# Reading an Antibody Interface on a HotDog-Domain Protein

The target is the acyl-CoA thioesterase-like N-terminal HotDog domain-containing protein from Alphaproteobacteria.

Target sequence: MDQALPEGFSPHVRKSPLTDPWEPLYAKPGADRLILGVRVRPEHCNSRNMPHGGFLAAMADNAMGLSLGVSLAGDGRESAGLVTVSLTLDYLGSAKLGQWLEFDTDFVKLGRSICFAEATVRADGQPIARARATFKVQAAKAAA

Starting antibody, heavy-chain and light-chain variable domains, each numbered sequentially from its first residue: VH: EVQLVESGGGLVQPGGSLRLSCAASGFTVTSHPIHWVRQAPGKGLEWVASINTGSGITYYADSVKGRFTISADTSKNTAYLQMNSLRAEDTAVYYCARQGDGGELDYWGQGTLVTVSS VL: DIQMTQSPSSLSASVGDRVTITCRASQSIFFFLAWYQQKPGKAPKLLIYSTSQLQSGVPSRFSGSRSGTDFTLTISSLQPEDFATYYCQQYLAAPLTFGQGTKVEIK

Computed backbone of the complex, before any changes:
Amino acid sequence: MDQALPEGFSPHVRKSPLTDPWEPLYAKPGADRLILGVRVRPEHCNSRNMPHGGFLAAMADNAMGLSLGVSLAGDGRESAGLVTVSLTLDYLGSAKLGQWLEFDTDFVKLGRSICFAEATVRADGQPIARARATFKVQAAKAAA
Amino acid sequence: EVQLVESGGGLVQPGGSLRLSCAASGFTVTSHPIHWVRQAPGKGLEWVASINTGSGITYYADSVKGRFTISADTSKNTAYLQMNSLRAEDTAVYYCARQGDGGELDYWGQGTLVTVSS
Amino acid sequence: DIQMTQSPSSLSASVGDRVTITCRASQSIFFFLAWYQQKPGKAPKLLIYSTSQLQSGVPSRFSGSRSGTDFTLTISSLQPEDFATYYCQQYLAAPLTFGQGTKVEIK
């Protein structure tokens, strides 16, 4: 927590029960996306002190969903909900305690019913995973 | 029904201390972060502090860092704001508010007045 | 920190008027913008979240919109109970920040 944050990151204010044990989490706004950041701590790790593959997958899913939400809002569809249909990760490298992880959604495609996203996970700038996902667009709920 | 009730406001001398309470009902403080927002007489709203009890993470406005401490007692479903080294400019109505799922402040208490005056 | 600049600071209007209030963010906040209504001696009340989503129980005469970093609250036909002060607030990042408020008064 007391380490300097990379430029542009600030505390991520949206919460979810799944991610509470993993806080603090950070976000950096891009043009049409949110990059999530976190410093690796023991609660993110498997028993070998490396970020758990499931942790990386959950964070990548969250980052892609948030960035699709931002992209949908830019397309006038800010009330649409998203549900993950598929999520695939290729684990390309490892990371260790104290490294800075970034979950950067660098590809989105907005469809009427299905959206696509891809993200790169980097540890201190080095790619350690590539993620891709499809999301079902939920119909916007009418105003209550 | 979601409700938040603040208490503990009053008159205090500069340099003094005061503890505010925010009793929550209709939800658990572990499921929604709690915020303190203050409003000086005749002025606008100023965010003061927040706590996510699920993570234990707290944030503070620069104007209160080092002087104020937000905390919670989950067994009493209550958040607190400990205010130390109070200054005249801390005079305000203090509201507690619940953070909704999207991050917005969806429910607010009635407020409690803190007056810092000689 | 993200500054929220609200205009006008006050306005006078008659029942039935269309009222618009604007709020500008100092940097992109996407859709992370809320509007609150506050009557004298009362707590703020959430009207709109996510730029345009009405909170439960809020009349449909209230609406919100965005163009880039410019946000607008619109009251399509002002009612007597709408005379109040309105605040915008960004919630993309801590510290959370509010506009300075817009007081809507009886003409």

The structures here, and every change in binding, are computed; none has been measured.

## Heavy-chain loops and the light-chain CDR-L3

With the starting design as the template, what happens when four loop positions change together: heavy-chain Thr30Ala, Ser55Leu and Gly102Ser, and light-chain Ala93His? Heavy-chain Ser55 in CDR-H2 lies against the target's Asp20 and Glu23 and hydrogen-bonds to Glu23. The others make only light contact: Thr30 with Lys15, Gly102 with Arg14, and light-chain Ala93 with Ser10, Pro11 and Val13. The variant is predicted to bind far more weakly, and the template stays. The model finds no placement it trusts, so there are no new contacts to read. Leucine cannot replace serine's hydrogen bond to Glu23, which may contribute, but four edits moved at once.

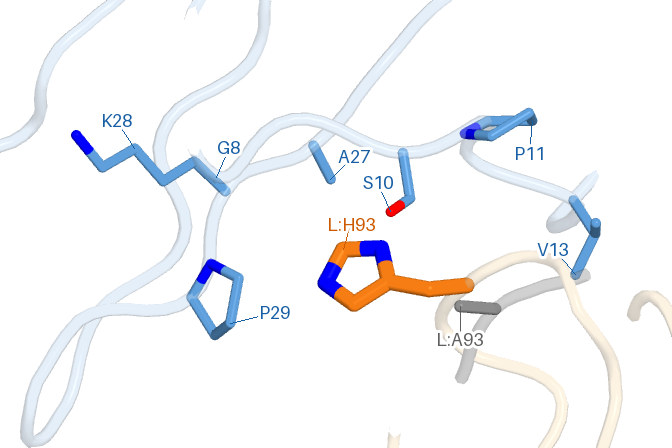
Close-up of light-chain Ala93His near target residues Ser10, Pro11, Val13 and Ala27, with the old side chain in gray, the new one in orange and the target in blue. In every panel, a dashed line is a polar contact in that particular model; the discussion ignores those that don't recur across predictions.

Suppose Ser55Leu returns in other company, with heavy-chain Ile57Phe, Gln99Tyr and Asp101Gly? In the template, Ile57 packs against the target's Glu23 and Pro24, the Gln99 side chain hydrogen-bonds to the backbone of Val13, and Asp101 has no steady contact. This combination is strongly disfavored by the calculation, so the template is unchanged. Again the predicted complex is too uncertain to interpret. A greasy residue at 55 beside two acids is a plausible liability, though the group cannot prove it.

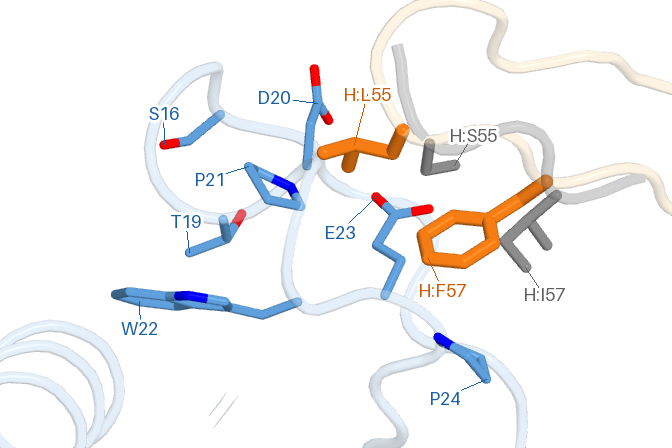
Close-up of heavy-chain Ser55Leu and Ile57Phe near target residues Asp20, Glu23 and Pro24, with the variant laid onto the earlier design's pose.

Can a single small trim matter? Light-chain Leu92Val shortens a CDR-L3 side chain that packs on the target's Pro29 and Leu34. Predicted binding is much weaker, and Leu92 remains in the template. No reliable pose emerges. Valine is just as nonpolar but smaller, so it may fill less of the space beside Pro29 and Leu34; that alone hardly accounts for so large a drop.

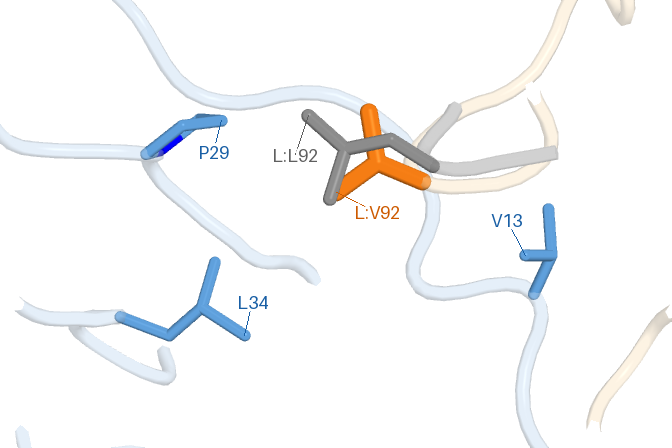
Close-up of light-chain Leu92Val near target residues Val13, Pro29 and Leu34.

What do added charge and polarity bring? The next variant combines heavy-chain Gly54Arg with light-chain Ser50Arg, Tyr91Phe and Ala93Asn. Each old residue touches the target only lightly: Gly54 at Asp20, Ser50 at Glu78, Tyr91 at Val13, and Ala93 at Ser10, Pro11 and Val13. The set scores below the template, which is retained.

Yet the new contacts look rich. Arg54 forms a salt bridge with Asp20, Asn93 packs on Ser10 and Pro11 and hydrogen-bonds to the backbone of Ala27, and Arg50 hydrogen-bonds to the backbone of Glu78. Phe91 still only grazes Val13. One visible drawback is that Arg50 sits close to the target's Arg14, where like charges repel; whether that decides the result is not isolated.

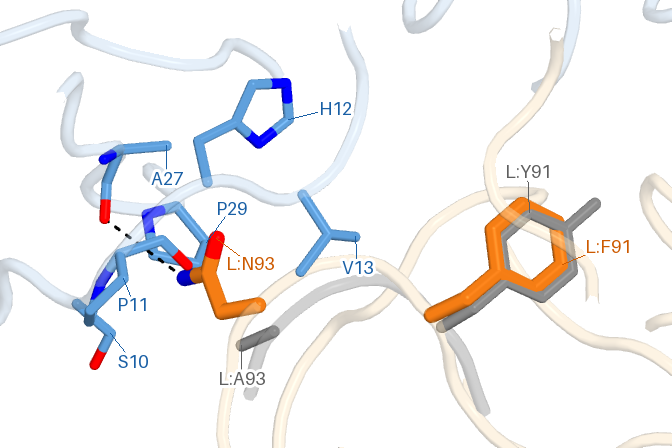
Close-up of light-chain Tyr91Phe and Ala93Asn near target residues Ser10, Pro11, Val13 and Ala27.

How does a large aromatic group fare at the next position along? Light-chain Ala94Phe replaces a small side chain that packs on the target's Pro11. The variant is computed to be favorable, by a clear margin, and becomes the template. Phe94 now packs on Val13, and its larger nonpolar surface probably suits that neighbor better than alanine's.

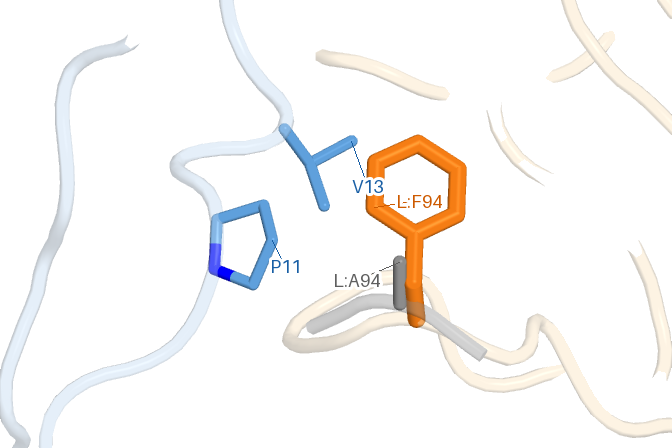
Close-up of light-chain Ala94Phe near target residues Pro11 and Val13.

Could a positive charge at heavy-chain 55 exploit the nearby acids? Ser55Lys arrives with heavy-chain Gln99Phe and Asp101Gln and light-chain Ser52His. Ser55 still packs on the target's Asp20 and Glu23 and hydrogen-bonds to Glu23; Gln99 hydrogen-bonds to the backbone of Val13, Asp101 lightly touches Arg14, and light-chain Ser52 hydrogen-bonds to Glu78. The group is predicted to bind far more weakly, leaving the template as it was. The model cannot settle the complex, so any pairing by Lys55 remains unseen. Phenylalanine's side chain cannot make the hydrogen bond of Gln99, one possible cost among several.

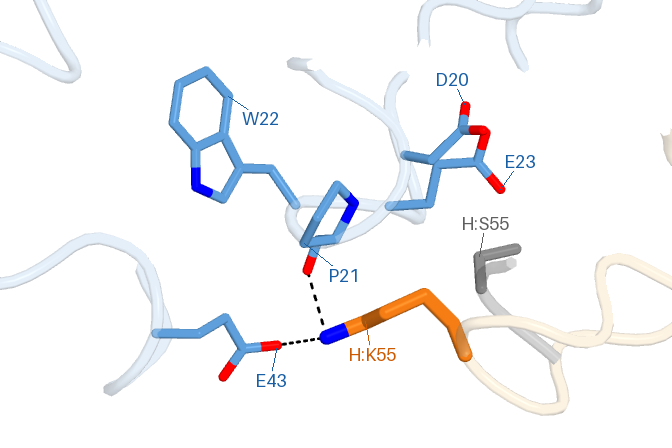
Close-up of heavy-chain Ser55Lys near target residues Asp20, Glu23 and Glu43.

## Heavy-chain CDR-H1, CDR-H2 and CDR-H3

Is proline at heavy-chain 33 replaceable by another nonpolar residue? Pro33Ile alters a CDR-H1 side chain that packs on the target's Lys15. Predicted binding is weaker, and Pro33 is kept. Ile33 packs on Lys15 just as before, while the backbone of heavy-chain Ser31 loses a hydrogen bond to that lysine. That loss may contribute, but the contacts offer no firm explanation.

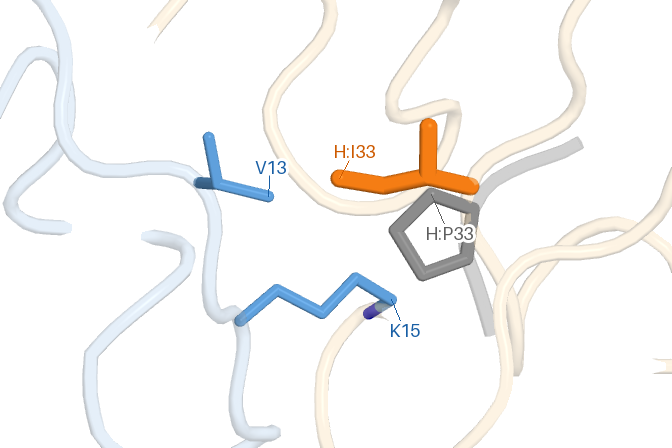
Close-up of heavy-chain Pro33Ile near target residues Val13 and Lys15.

What if heavy-chain 55 changes alone, to something very large? Ser55Trp replaces the small residue that packs on the target's Asp20 and Glu23 and hydrogen-bonds to Glu23. The calculation finds this edit highly unfavorable, and serine stays. No dependable placement survives. Tryptophan's bulk is the likely problem where a small side chain had fitted between the loop and two acids.

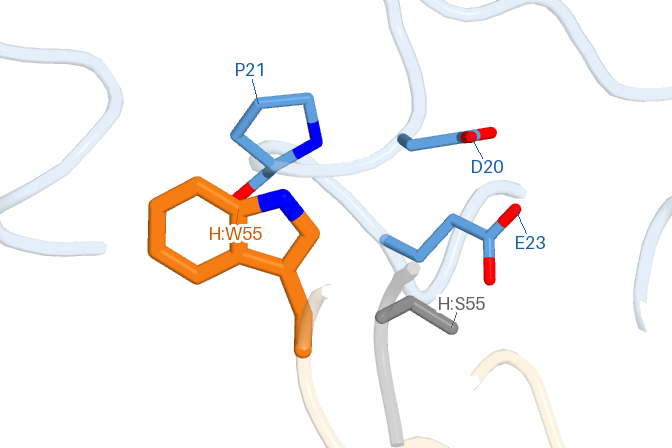
Close-up of heavy-chain Ser55Trp near target residues Asp20, Pro21 and Glu23.

Does the same large ring do any better two positions along? Heavy-chain Ile57Trp replaces a residue that, in the current template, only skims the target's Glu23 and Pro24. The variant scores below the template and is not carried forward. Trp57 does gain packing on Pro11 and Pro24, but the whole pose shifts. Heavy-chain Asn52 loses its packing on Lys15 and its hydrogen bond to Asp20, so the bulky ring may be gaining its own contacts at its neighbors' expense.

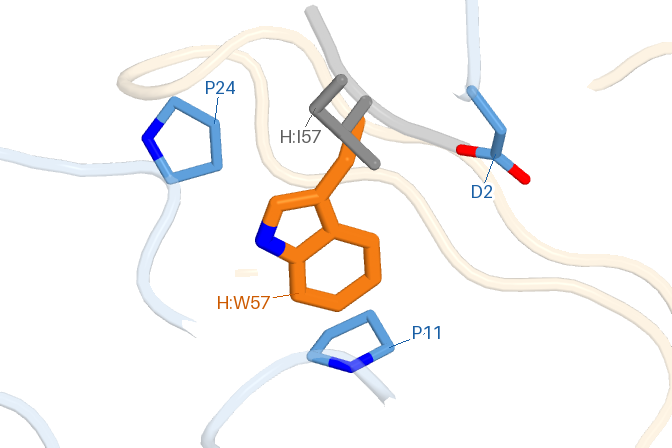
Close-up of heavy-chain Ile57Trp near target residues Asp2, Pro11 and Pro24, with the old binder laid onto the new pose.

And a very small addition in CDR-H3? Heavy-chain Gly103Ser changes a residue that lightly touches the target's Val13 and Arg14. The calculation sees practically no difference, and the template keeps glycine. Ser103 touches the same two residues just as lightly, in keeping with so modest a change in size.

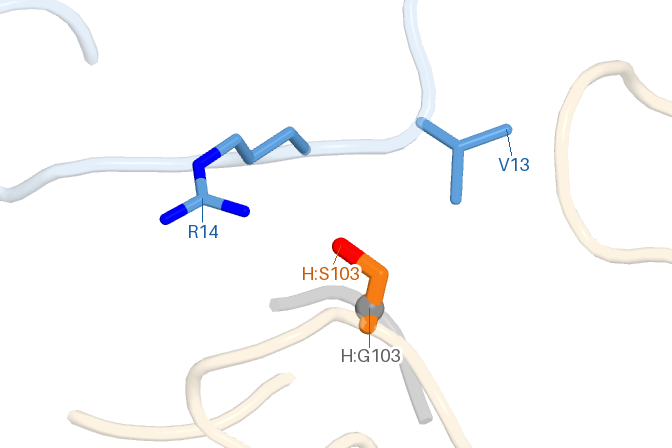
Close-up of heavy-chain Gly103Ser near target residues Val13 and Arg14.

Would a ring that carries a hydroxyl be tolerated at heavy-chain 55? Ser55Tyr tests the position alone again, against the same packing on the target's Asp20 and Glu23 and the same hydrogen bond to Glu23. Predicted binding is much weaker, and Ser55 remains. The model again gives no pose worth reading. Since tyrosine keeps a hydroxyl, size looks like a more probable obstacle than lost polarity.

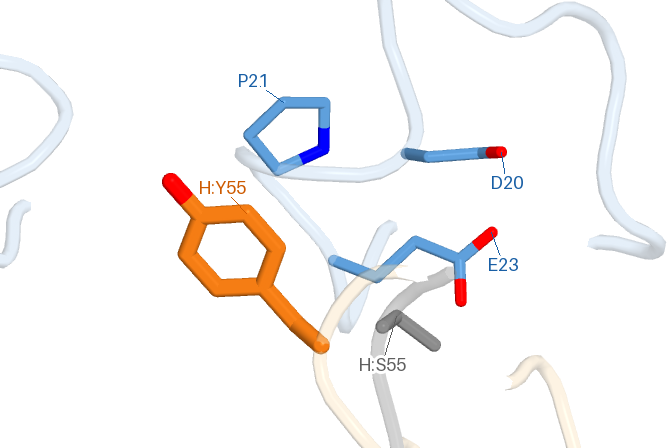
Close-up of heavy-chain Ser55Tyr near target residues Asp20, Pro21 and Glu23.

## Light-chain CDR-L1 and CDR-L2, facing heavy-chain CDR-H2

Must a nonpolar contact in CDR-L1 be aromatic? Light-chain Phe30Leu replaces a ring that packs on the target's Pro29, Leu34 and Val70. The variant is predicted to bind more tightly, a clear gain, and it becomes the template. Leu30 packs on the same three residues, while neighboring Ser28 gains packing on Pro29 and Phe32 on Val70. The smaller side chain may let its neighbors sit closer. The Ser31 backbone hydrogen bond to Lys15 disappears here too, so its loss need not weaken predicted binding.

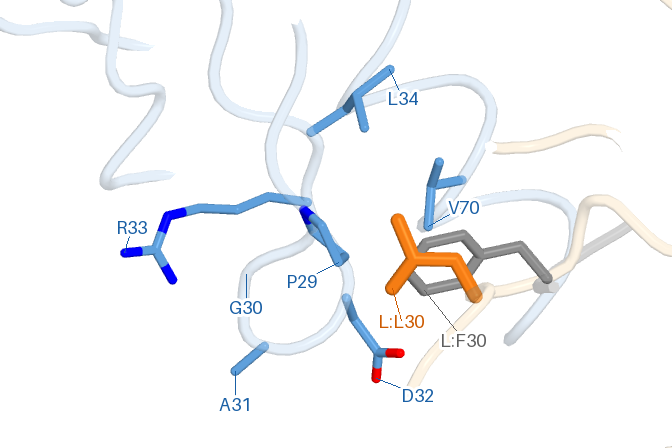
Close-up of light-chain Phe30Leu near target residues Pro29, Asp32, Leu34 and Val70.

How much does reach matter in CDR-L2? Light-chain Gln53Asn shortens a polar side chain that packs on the target's Glu78. The result is level with the template, which does not change. Asn53 only brushes Glu78 and Ser79, as its shorter length would suggest, and light-chain Arg66 loses a salt bridge with Asp32. Neither difference seems to count for much in the prediction.

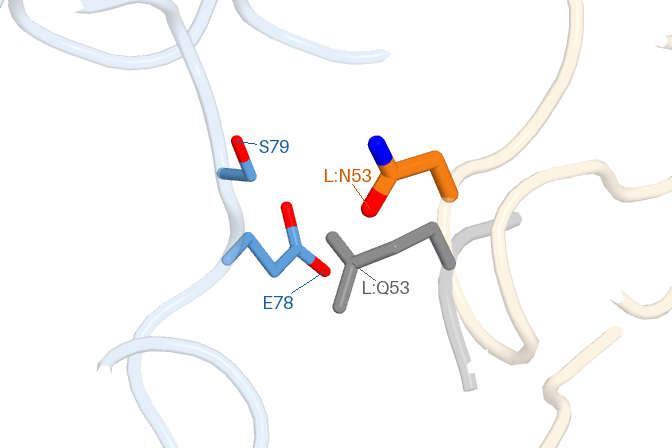
Close-up of light-chain Gln53Asn near target residues Glu78 and Ser79.

Can a full positive charge improve on heavy-chain Asn52? That residue packs on the target's Lys15 and hydrogen-bonds to Asp20 and Glu23; the edit is Asn52Arg. Computed binding is essentially unchanged, so asparagine stays. Arg52 forms a salt bridge with Glu23 and hydrogen-bonds to the backbone of Val13 and Arg14, but Ser55 loses its packing on Asp20. Attraction to Glu23 may be offset by the nearby positive charge of Lys15.

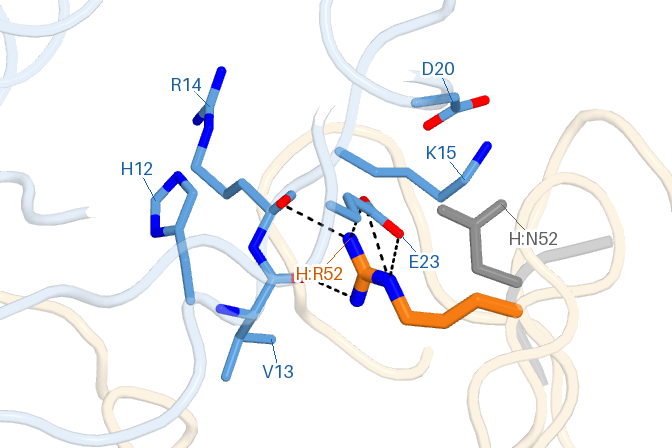
Close-up of heavy-chain Asn52Arg near target residues Val13, Arg14, Lys15, Asp20 and Glu23.

## Heavy-chain loops, then both chains together

Do extra contacts guarantee a better prediction? Consider heavy-chain Thr30Asp, Pro33Leu, Ile57Thr and Gly103Val together. Thr30 lightly touches the target's Lys15, Pro33 packs on it, Ile57 skims Glu23 and Pro24, and Gly103 grazes Val13. The variant is strongly disfavored by the calculation, and the template holds. Even so, Thr57 hydrogen-bonds to Glu23, Val103 packs on Val13 and Arg14, the backbone of Asp30 hydrogen-bonds to Lys15, and Leu33 still packs there. Light-chain Leu30 loses its packing on Leu34, but the contacts do not explain so large a fall.

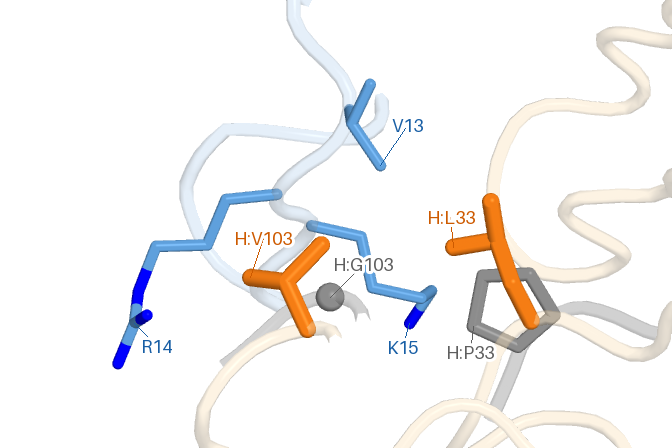
Close-up of heavy-chain Pro33Leu and Gly103Val near target residues Val13, Arg14 and Lys15.

Does light-chain Leu92Val behave the same way in a changed setting? Here it joins light-chain Tyr91Asp and Ala93Val and heavy-chain Ile34Met. Leu92 now packs on the target's Pro29, Tyr91 and Ala93 make only slight contact, and Ile34 has no steady contact. The combination scores clearly above the template and replaces it.

Val93 packs on Ser10, Pro11 and Ala27, which fits its larger nonpolar side chain. Val92 keeps Pro29 and shares a backbone-to-backbone hydrogen bond with Val13, while light-chain Ser28 hydrogen-bonds to the backbone of Gly30. Asp91 and Met34 show no new contact. The credit belongs to the group, since no single edit was tested alone in this template.

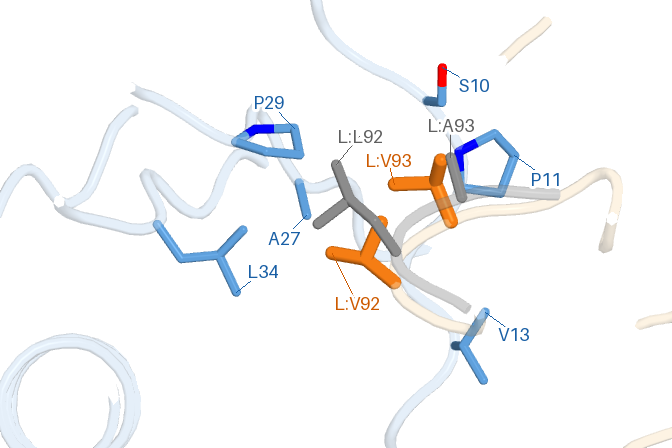
Close-up of light-chain Leu92Val and Ala93Val near target residues Ser10, Pro11, Val13, Ala27 and Pro29.

What if both chains are reshaped at established contacts: heavy-chain Ser55Pro and Gly102Leu, with light-chain Ser28Trp and Phe32Leu? Ser55 packs on the target's Asp20 and Glu23 and hydrogen-bonds to Glu23, and the backbone of Gly102 hydrogen-bonds to Arg14. Ser28 packs on Pro29 and hydrogen-bonds to the backbone of Gly30, while Phe32 packs on Arg14 and Leu34. Predicted binding is weaker, and the template is retained. Trp28 packs on Pro29, Gly30 and Ala31, but Pro55 keeps only Asp20, Leu102 barely meets Arg14, and Leu32 has no steady contact. The lost polar contacts and the smaller side chain at 32 may outweigh the tryptophan's gain.

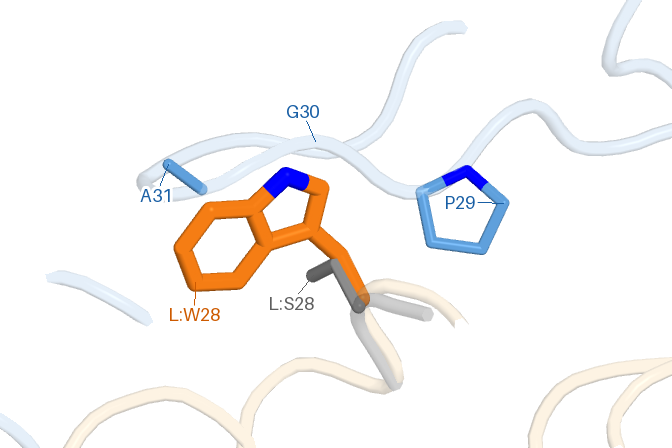
Close-up of light-chain Ser28Trp near target residues Pro29, Gly30 and Ala31.

The best design overall is therefore the template that entered this last comparison. It differs from the start by heavy-chain Ile34Met and light-chain Phe30Leu, Tyr91Asp, Leu92Val, Ala93Val and Ala94Phe. Its predicted binding is far stronger than the starting design's, and the model is confident of its pose.

Final design, heavy-chain and light-chain variable domains: VH: EVQLVESGGGLVQPGGSLRLSCAASGFTVTSHPMHWVRQAPGKGLEWVASINTGSGITYYADSVKGRFTISADTSKNTAYLQMNSLRAEDTAVYYCARQGDGGELDYWGQGTLVTVSS VL: DIQMTQSPSSLSASVGDRVTITCRASQSILFFLAWYQQKPGKAPKLLIYSTSQLQSGVPSRFSGSRSGTDFTLTISSLQPEDFATYYCQQDVVFPLTFGQGTKVEIK

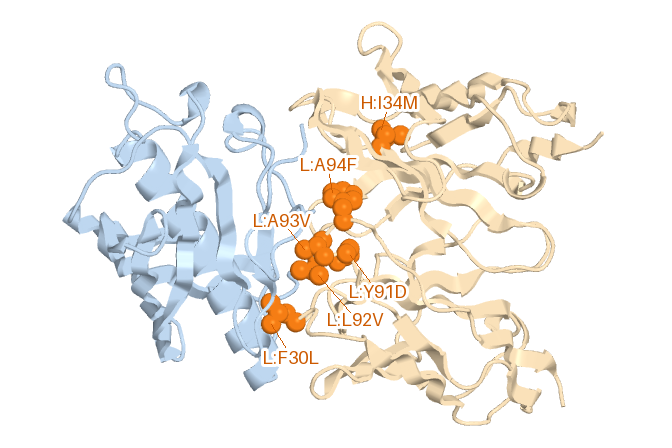
The whole final complex, with the target in pale blue, the binder in pale orange and the side chains that differ from the start as orange spheres.

## What this target wants from a binder

The predictions favor a nonpolar light-chain surface against the target's Pro11, Val13, Pro29, Leu34 and Val70. Phenylalanine at light-chain 94 and leucine at 30 each have support from an edit made alone. Valine at 93 belongs to a favorable group, so its own share is unknown. Valine at 92 depends on its setting: strongly unfavorable alone in the starting design, yet part of a favorable group later. Phe31 and Phe32 also supply nonpolar contacts in the final model.

On the heavy chain, the predictions favor small, polar Ser55 beside the target's Asp20 and Glu23. Tryptophan and tyrosine each fail there alone by a wide margin, while leucine, lysine and proline appear only in unfavorable groups. Asn52 suits the mixed charges of Lys15, Asp20 and Glu23, and arginine does about as well. Pro33 and Ile57 are best kept, as isoleucine at 33 and tryptophan at 57 each weaken predicted binding. Gln99 offers a hydrogen bond to the backbone of Val13, though its replacements were tried only in groups.

What is best avoided is bulk at heavy-chain 55 and, more tentatively, positive charge at light-chain 50 near the target's Arg14. Light-chain 53 and heavy-chain 103 tolerate the small edits tried alone. Above all, a new contact is not a gain in itself: several variants add contacts and are still predicted to bind more weakly.